Mutations in a minibinder against a pyridoxamine 5'-phosphate oxidase N-terminal domain-containing protein

The binder covers a surface of strands, loops and short helices, with exposed aromatic and aliphatic side chains bordered by charged ones. The target is a pyridoxamine 5'-phosphate oxidase N-terminal domain-containing protein from Acidobacteriota. All structures and effects on binding reported here are computational predictions, not experimental measurements.

Target sequence: MARLPTKMKRFCDEQKLLRLAYVDRQGYPRVMPLWFVRLGEQFIVGTEASSIKWRHLRRRPKVGWVIDGGTQAEGYLGVSFWGTAEPVTDRRLHRRAFRALGMKYFGSTDHPTFLELYAQPESILIRLTPRRFFTWDYTS

Starting binder, 64 residues: MSRKLRRRLRRKARKKAERFYKTLTQEQKDLYVIQAGANVEDGSAGPVAKELFRILMEELRKAE

Structure prediction before any mutation:
């Protein structure tokens, strides 16, 4: 699979939400906005072990996600992915993602609200691994 | 779970959320709000996250 262009990696890092699509028990697509971080070619999101979205992702790991943005003045761009969602079980990857999330959304890994959201026993991180993607860039 | 227990647990979560609310910058509040509503309505938010969202929505109503 081709790697994301450097511009698109930078763009993704600047965006605050991705929209994650997953399939529920009845086969319907569900879409949710989520905070995320990019680590290399992968994307990490958080959820809770008891969450409805995790119940579906556990059994149906084929997912899609979109990151898009821009303005009328600067032009619009984005990237659409599909691939797989897996829980982060590697301790080194988990630590890197946890730190990156704290820095991105709170400017710190010690912020009490960050810790409540991401450092509880029921907190889990999910790794989104792209299989394929396409980009659009009308910002010239 | 009884009504009395539910009210007690909600009050505990609300007190904790009020403490967290005081630690947030406006940018952090905005970043939280743009994703929290979906998680609350989907039933995916934990009790403190839900109360924090409610506090922030109350703040927005008062600002109008």
């Amino acid at each position: 699979m081709a790697r994301l262009p450097t511009k698109m990696k930078r763009f993704c890092d600047e965006q605050k939400l991705l929209r994650l699509a997953y399939v529920d028990r009845q086969g319907y697509p569900r879409v949710m906005p989520l905070w995320f971080v990019r680590l290399g070619e992968q994307f990490i999101v958080g959820t809770e072990a008891s969450s409805i979205k995790w119940r579906h992702l556990r059994r149906r790991p084929k997912v899609g996600w979109v990151i898009d943005g821009g303005t009328q003045a600067e032009g619009y761009l984005g990237v659409s992915f599909w691939g797989t969602a897996e829980p982060v079980t590697d301790r080194r990857l988990h630590r890197r993602a946890f730190r990156a999330l704290g820095m991105k959304y709170f400017g710190s890994t010690d912020h009490p609200t960050f810790l409540e959201l991401y450092a509880q026993p029921e907190s889990i991180l999910i790794r989104l691994t792209p299989r394929r993607f396409f980009t659009w860039d009308y910002t010239s | 779970m009884s009504r009395k227990l539910r009210r007690r647990l909600r009050r505990k979560a609300r007190k904790k959320a009020e403490r967290f609310y005081k630690t947030l910058t406006q940018e952090q509040k905005d970043l939280y709000v743009i994703q929290a509503g979906a998680n609350v309505e989907d039933g995916s938010a934990g009790p403190v996250a839900k109360e924090l969202f409610r506090i922030l929505m109350e703040e927005l109503r008062k600002a109008e």

The binder's first helix lies against target H111, P112, T113 and E116. Its second runs from target F106 past W35 and L17 to M32 and K53, and its third touches target E116. Each variant mutates the best design so far and is compared with it.

1. Binder I34 rests on target L17, and binder A38 on target M32 and P33. Changing I to Y at position 34 and A to W at position 38 is strongly disfavored by the calculation. No reliable binding mode emerges, perhaps because the aromatic rings crowd the second helix off the target.

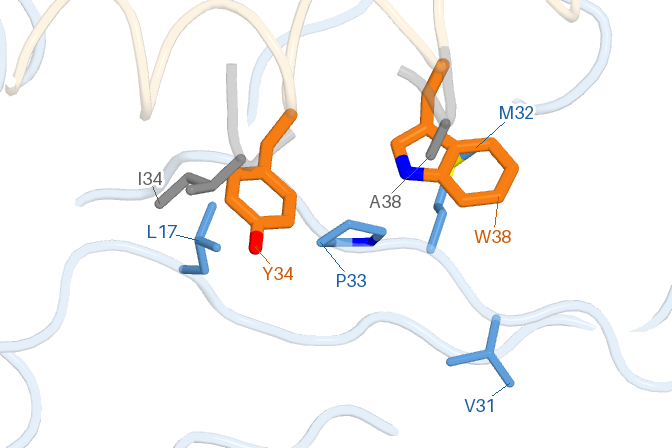
Mutations I to Y at 34 and A to W at 38 near target L17, M32 and P33, with old side chains gray, new ones orange and target residues blue. In every panel, a dashed line is a polar contact in that particular model; only those that persist from model to model count as bonds in the text.

2. This variant changes L to P at position 31 and V to A at position 48. The leucine contacts target K16 and Y105 and hydrogen-bonds through its backbone to W35; the valine touches target E116. The result is a poorer predicted binder. A48 still reaches E116, but P31 loses Y105 and the W35 bond, lying instead on target K16 and L17. Proline may also distort the helix.

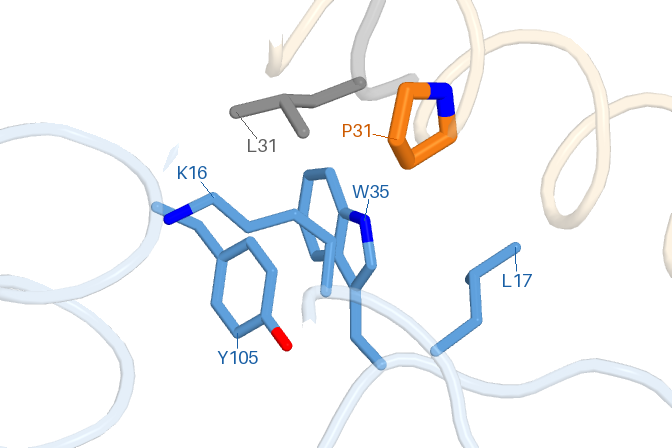
L to P at 31, with target K16, L17, W35 and Y105.

3. Binder A45 and L52 only graze target E48 and T113, respectively. Mutating A to K at position 45 and L to F at position 52 is predicted to be deleterious. The complex cannot be modelled with confidence, which such marginal contacts do not explain.

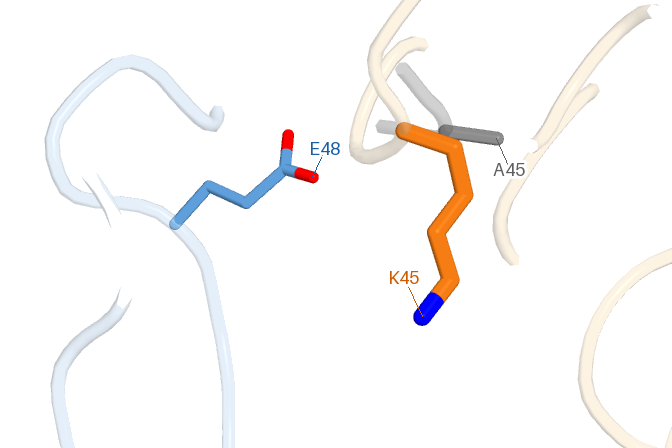
A to K at 45, with target E48.

4. Changing L to G at position 31 and A to G at position 38 removes side chains that meet target K16 and Y105, and M32 and P33, respectively. The pair is predicted to destabilize the complex severely, and the binder's placement becomes uncertain. Glycine offers little packing surface and probably loosens the second helix.

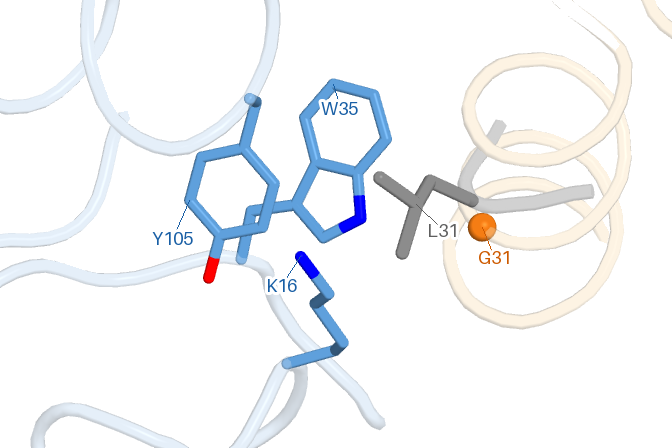
L to G at 31, with target K16, W35 and Y105.

5. Next come Y to V at position 32, where tyrosine lies on target W35 and L117, and A to V at position 49, where alanine brushes L117. The calculation favors this variant, which becomes the best design so far. V32 nestles among target W35, F106 and T113, V49 covers target E116 and L117, and binder Q35 gains a hydrogen bond to the target W35 backbone. The valines may share this largely nonpolar patch more snugly, though neither is tested alone.

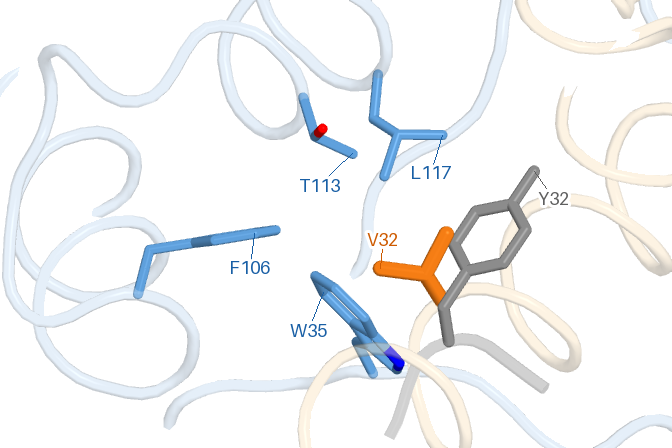
Y to V at 32, with target W35, F106, T113 and L117.

6. Binder D42 now touches target S51, hydrogen-bonds to the backbone of I52 and K53, and forms a salt bridge with K53; binder V49 covers target E116 and L117. Mutating D to W at position 42 and V to F at position 49 is computed to be highly unfavorable. W42 leans on target M32 and I52 without those polar bonds, while F49 keeps only L117. Nonpolar bulk seems a poor substitute for a carboxylate here.

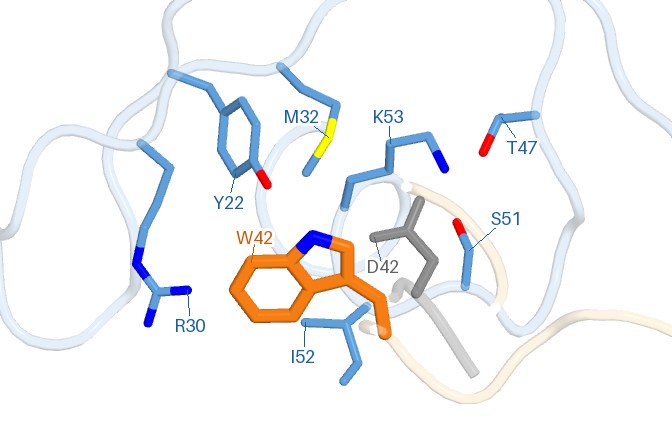
D to W at 42, with target M32, S51, I52 and K53.

7. The mutations are L to F at position 24, which contacts target T113, and D to N at position 42, the partner of target K53. This is a much poorer predicted binder, with no dependable pose. Asparagine resembles aspartate but cannot form the salt bridge, a plausible cause, although the larger F24 may contribute.

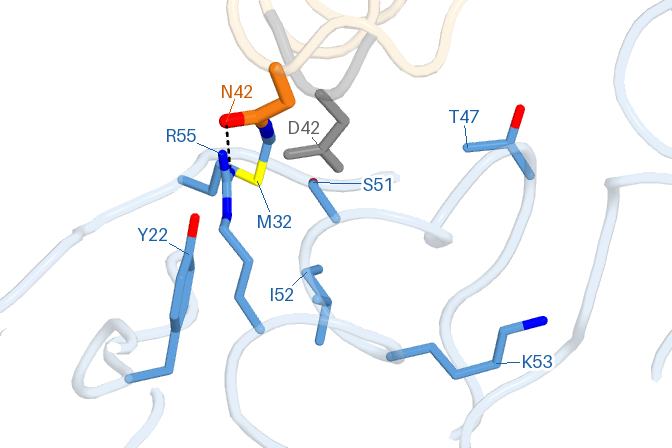
D to N at 42, with target S51, I52 and K53.

8. Binder Q28 lies against target F106, and binder V48 against target E116. Changing Q to N at position 28 and V to Y at position 48 is predicted to be strongly deleterious. N28 adds a hydrogen bond to the target Y105 backbone and Y48 one to target T113, but binder V32 loses F106 and T113, and binder F20 loses E116. The new bonds apparently fail to repay the disturbed packing.

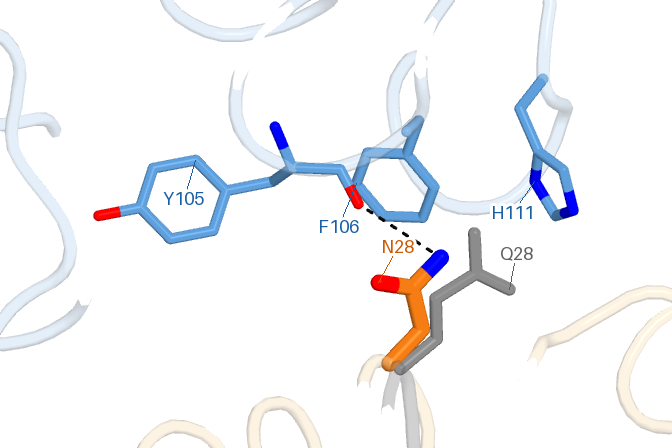
Q to N at 28, with target Y105, F106 and H111.

9. This variant combines E to D at position 27, at the fringe of target K16, with L to T at position 31, which contacts target K16, W35 and Y105. It is disfavored by the calculation. D27 remains peripheral, and T31 keeps K16 and W35 but loses Y105, suggesting that leucine's reach matters.

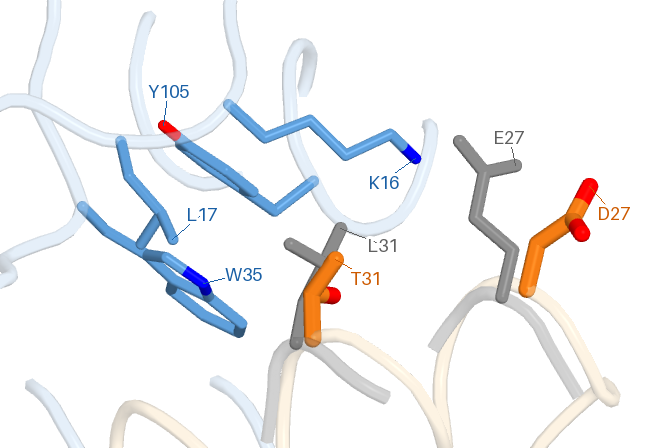
E to D at 27 and L to T at 31, with target K16, W35 and Y105.

10. Binder E41 touches target M32, and binder V48 touches target E116. Mutating E to D at position 41 and V to K at position 48 is predicted to destabilize the complex greatly. The binder shifts: D41 bonds to target I52 and K53, K48 meets E116 without a salt bridge, and binder F20, L24 and Q28 lose target E116, T113 and F106, respectively. The displacement likely costs more than the new bonds return.

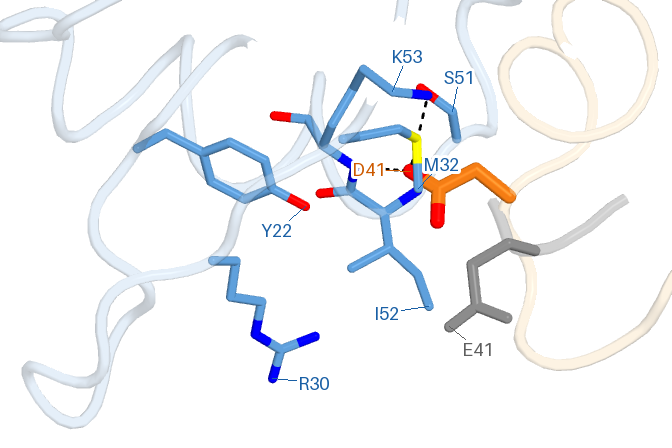
E to D at 41, with target M32, I52 and K53.

11. Here E to L at position 27, barely within reach of target K16, accompanies V to A at position 32, seated among target W35, F106 and T113. The pair is computed to be very unfavorable, and no trustworthy complex results. Alanine may be too small to fill the space between the aromatic rings.

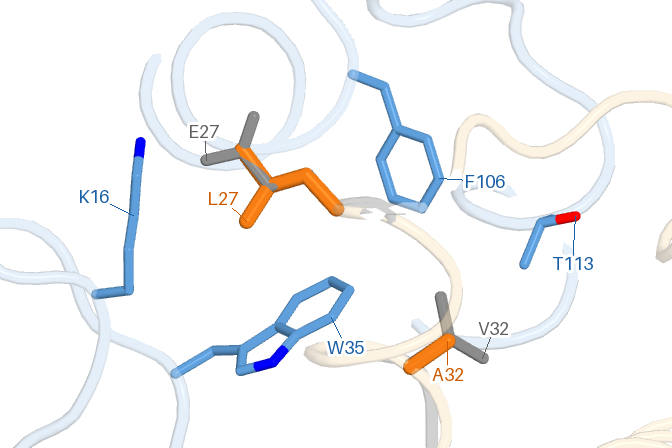
E to L at 27 and V to A at 32, with target K16, W35, F106 and T113.

12. Neither binder G46, in a loop, nor R54, in the third helix, makes steady contact with the target. Changing G to T at position 46 and R to K at position 54 is predicted to be beneficial, and both mutations are kept. T46 hydrogen-bonds to target E116 and touches Q120, while K54 stays out of contact. The threonine is thus the likelier contributor, offering a hydroxyl to an exposed carboxylate.

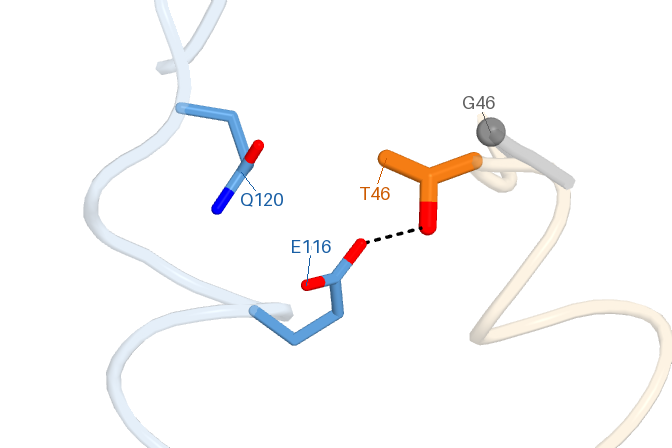
G to T at 46, with target E116 and Q120.

13. The next variant changes V to F at position 32, against target W35, F106 and T113, and L to D at position 52, which skims T113. The calculation strongly disfavors it and finds no convincing pose. A ring may no longer fit beside binder V49, but tyrosine was accommodated at 32 earlier, so a charge replacing a leucine that may support the binder's fold is also suspect.

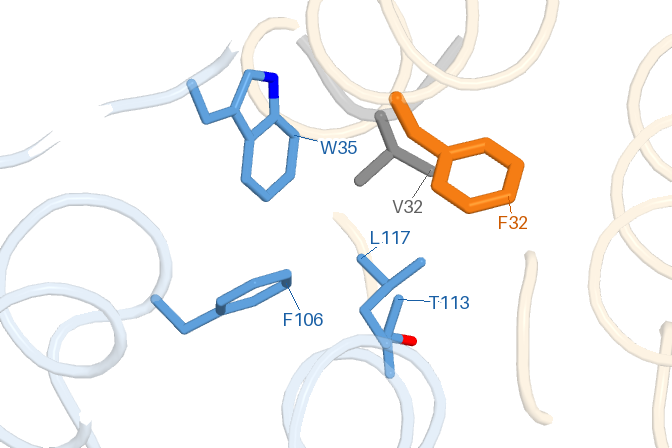
V to F at 32, with target W35, F106, T113 and L117.

14. Binder L31 contacts target K16, W35 and Y105, while binder Q35 lies on target W35 and bonds to its backbone. Mutating L to V at position 31 and Q to R at position 35 gives a far poorer predicted binder. R35 gains a salt bridge with target E48 and a bond to the L117 backbone but gives up the bond to W35. V31, like threonine, misses Y105. These losses probably outweigh the added charge pair.

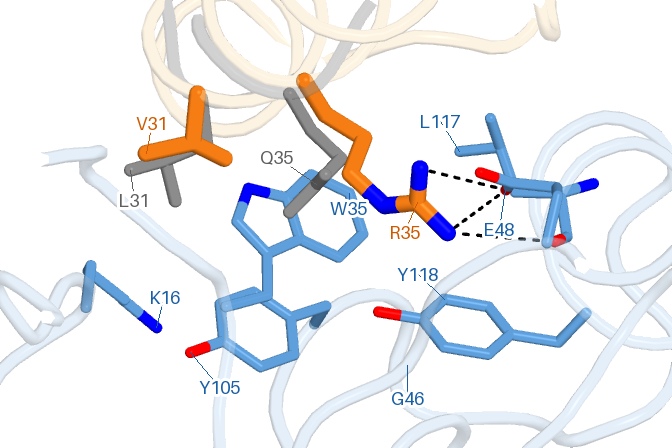
L to V at 31 and Q to R at 35, with target W35, E48, Y105 and L117.

15. Binder F20 rests on target P112 and E116, and binder G43 has no steady contact. Changing F to M at position 20 and G to Q at position 43 is predicted to stabilize the complex, and this becomes the best design so far. M20 adds target T113, and Q43 reaches target I52. Binder K16 pairs with target E116 and binder N39 bonds to target E48, though binder T23 loses its backbone bond to target H111. Flexible methionine may follow this helical surface better, but either mutation could be responsible.

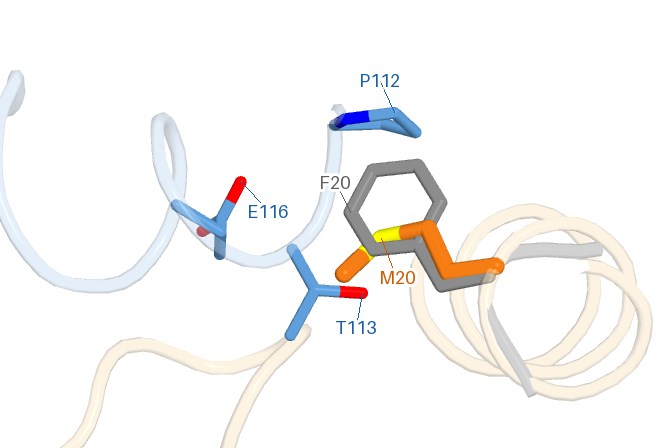
F to M at 20, with target P112, T113 and E116.

16. This variant carries A to G at position 13 and D to E at position 30, both without steady target contact. It is computed to be unfavorable. Neither new residue engages the target, and binder D42 loses target M32. Contacts explain little here; glycine may weaken the first helix.

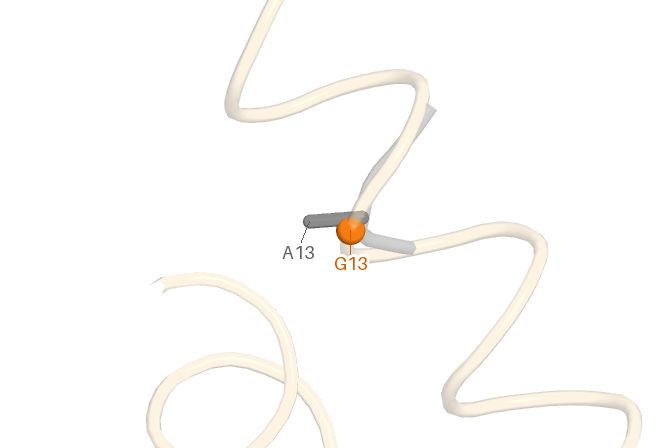
A to G at 13, with no target residue near enough to draw.

17. Binder N39 and S44 both hydrogen-bond to target E48, and S44 also touches target S51. Mutating N to Y at position 39 and S to T at position 44 is predicted to be highly deleterious. T44 preserves the serine's contacts, whereas Y39 trades its E48 bond for one to the target L117 backbone. Binder D42 loses its backbone bond with target I52 and sits close to the like-charged E48, suggesting that tyrosine's bulk disrupts this polar region.

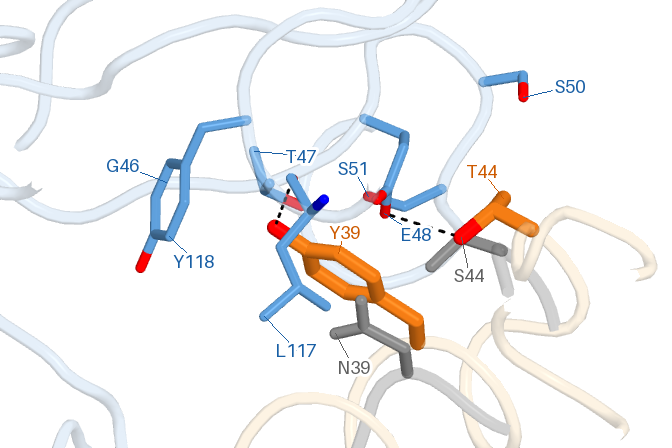
N to Y at 39 and S to T at 44, with target E48, S51 and L117.

18. Binder E41 and L52 make only glancing contact with target I52 and T113, respectively. Changing E to P at position 41 and L to F at position 52 is heavily disfavored by the calculation, leaving the binding mode unresolved. Proline could deform the helix beside binder D42, although F52 also appears in variant 3, which likewise lacks a reliable pose.

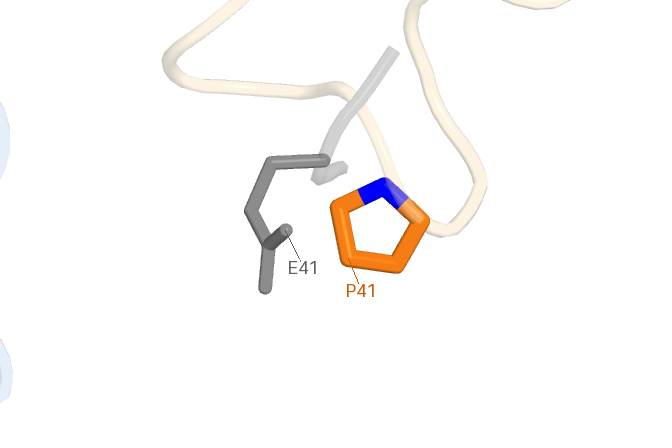
E to P at 41, with no target residue near enough to draw.

The best design overall is variant 15, which also carries the mutations of variants 5 and 12. It is a far better predicted binder than the start, with a confidently modelled interface.

Final binder: MSRKLRRRLRRKARKKAERMYKTLTQEQKDLVVIQAGANVEDQSATPVVKELFKILMEELRKAE

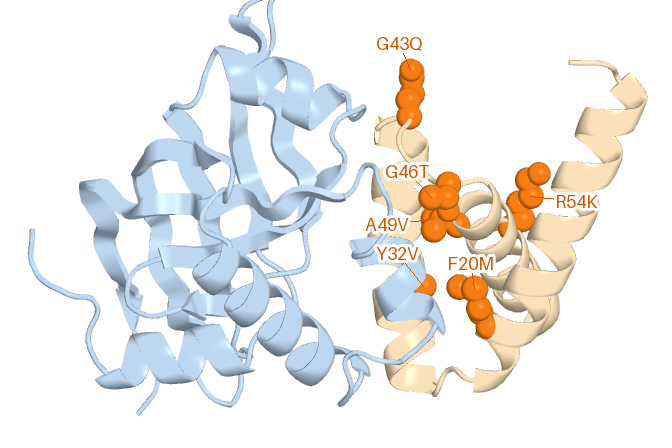
The final complex, with the target pale blue, the binder pale orange and side chains that differ from the start as orange spheres.

Because mutations come in pairs, preferences at single positions are inferred. The predictions favor medium-sized nonpolar side chains across the target's hydrophobic patch: binder L31 reaching target Y105, V32 among W35, F106 and T113, V49 on L117, and M20 along P112, T113 and E116. Binder I34 and a small residue at 38 cover target L17, P33 and M32.

Around that patch, the predictions favor polar partners: binder D42 for target K53 and the neighboring backbone, Q35 for the W35 backbone, N39 and S44 for E48, and K16 and T46 for E116, with Q43 lying against target I52. They disfavor variants that shorten binder L31, remove the charge at 42, put glycine or proline into the helices, or add aromatic bulk along the second and third helices. New hydrogen bonds and salt bridges are not predicted to help when they displace existing packing.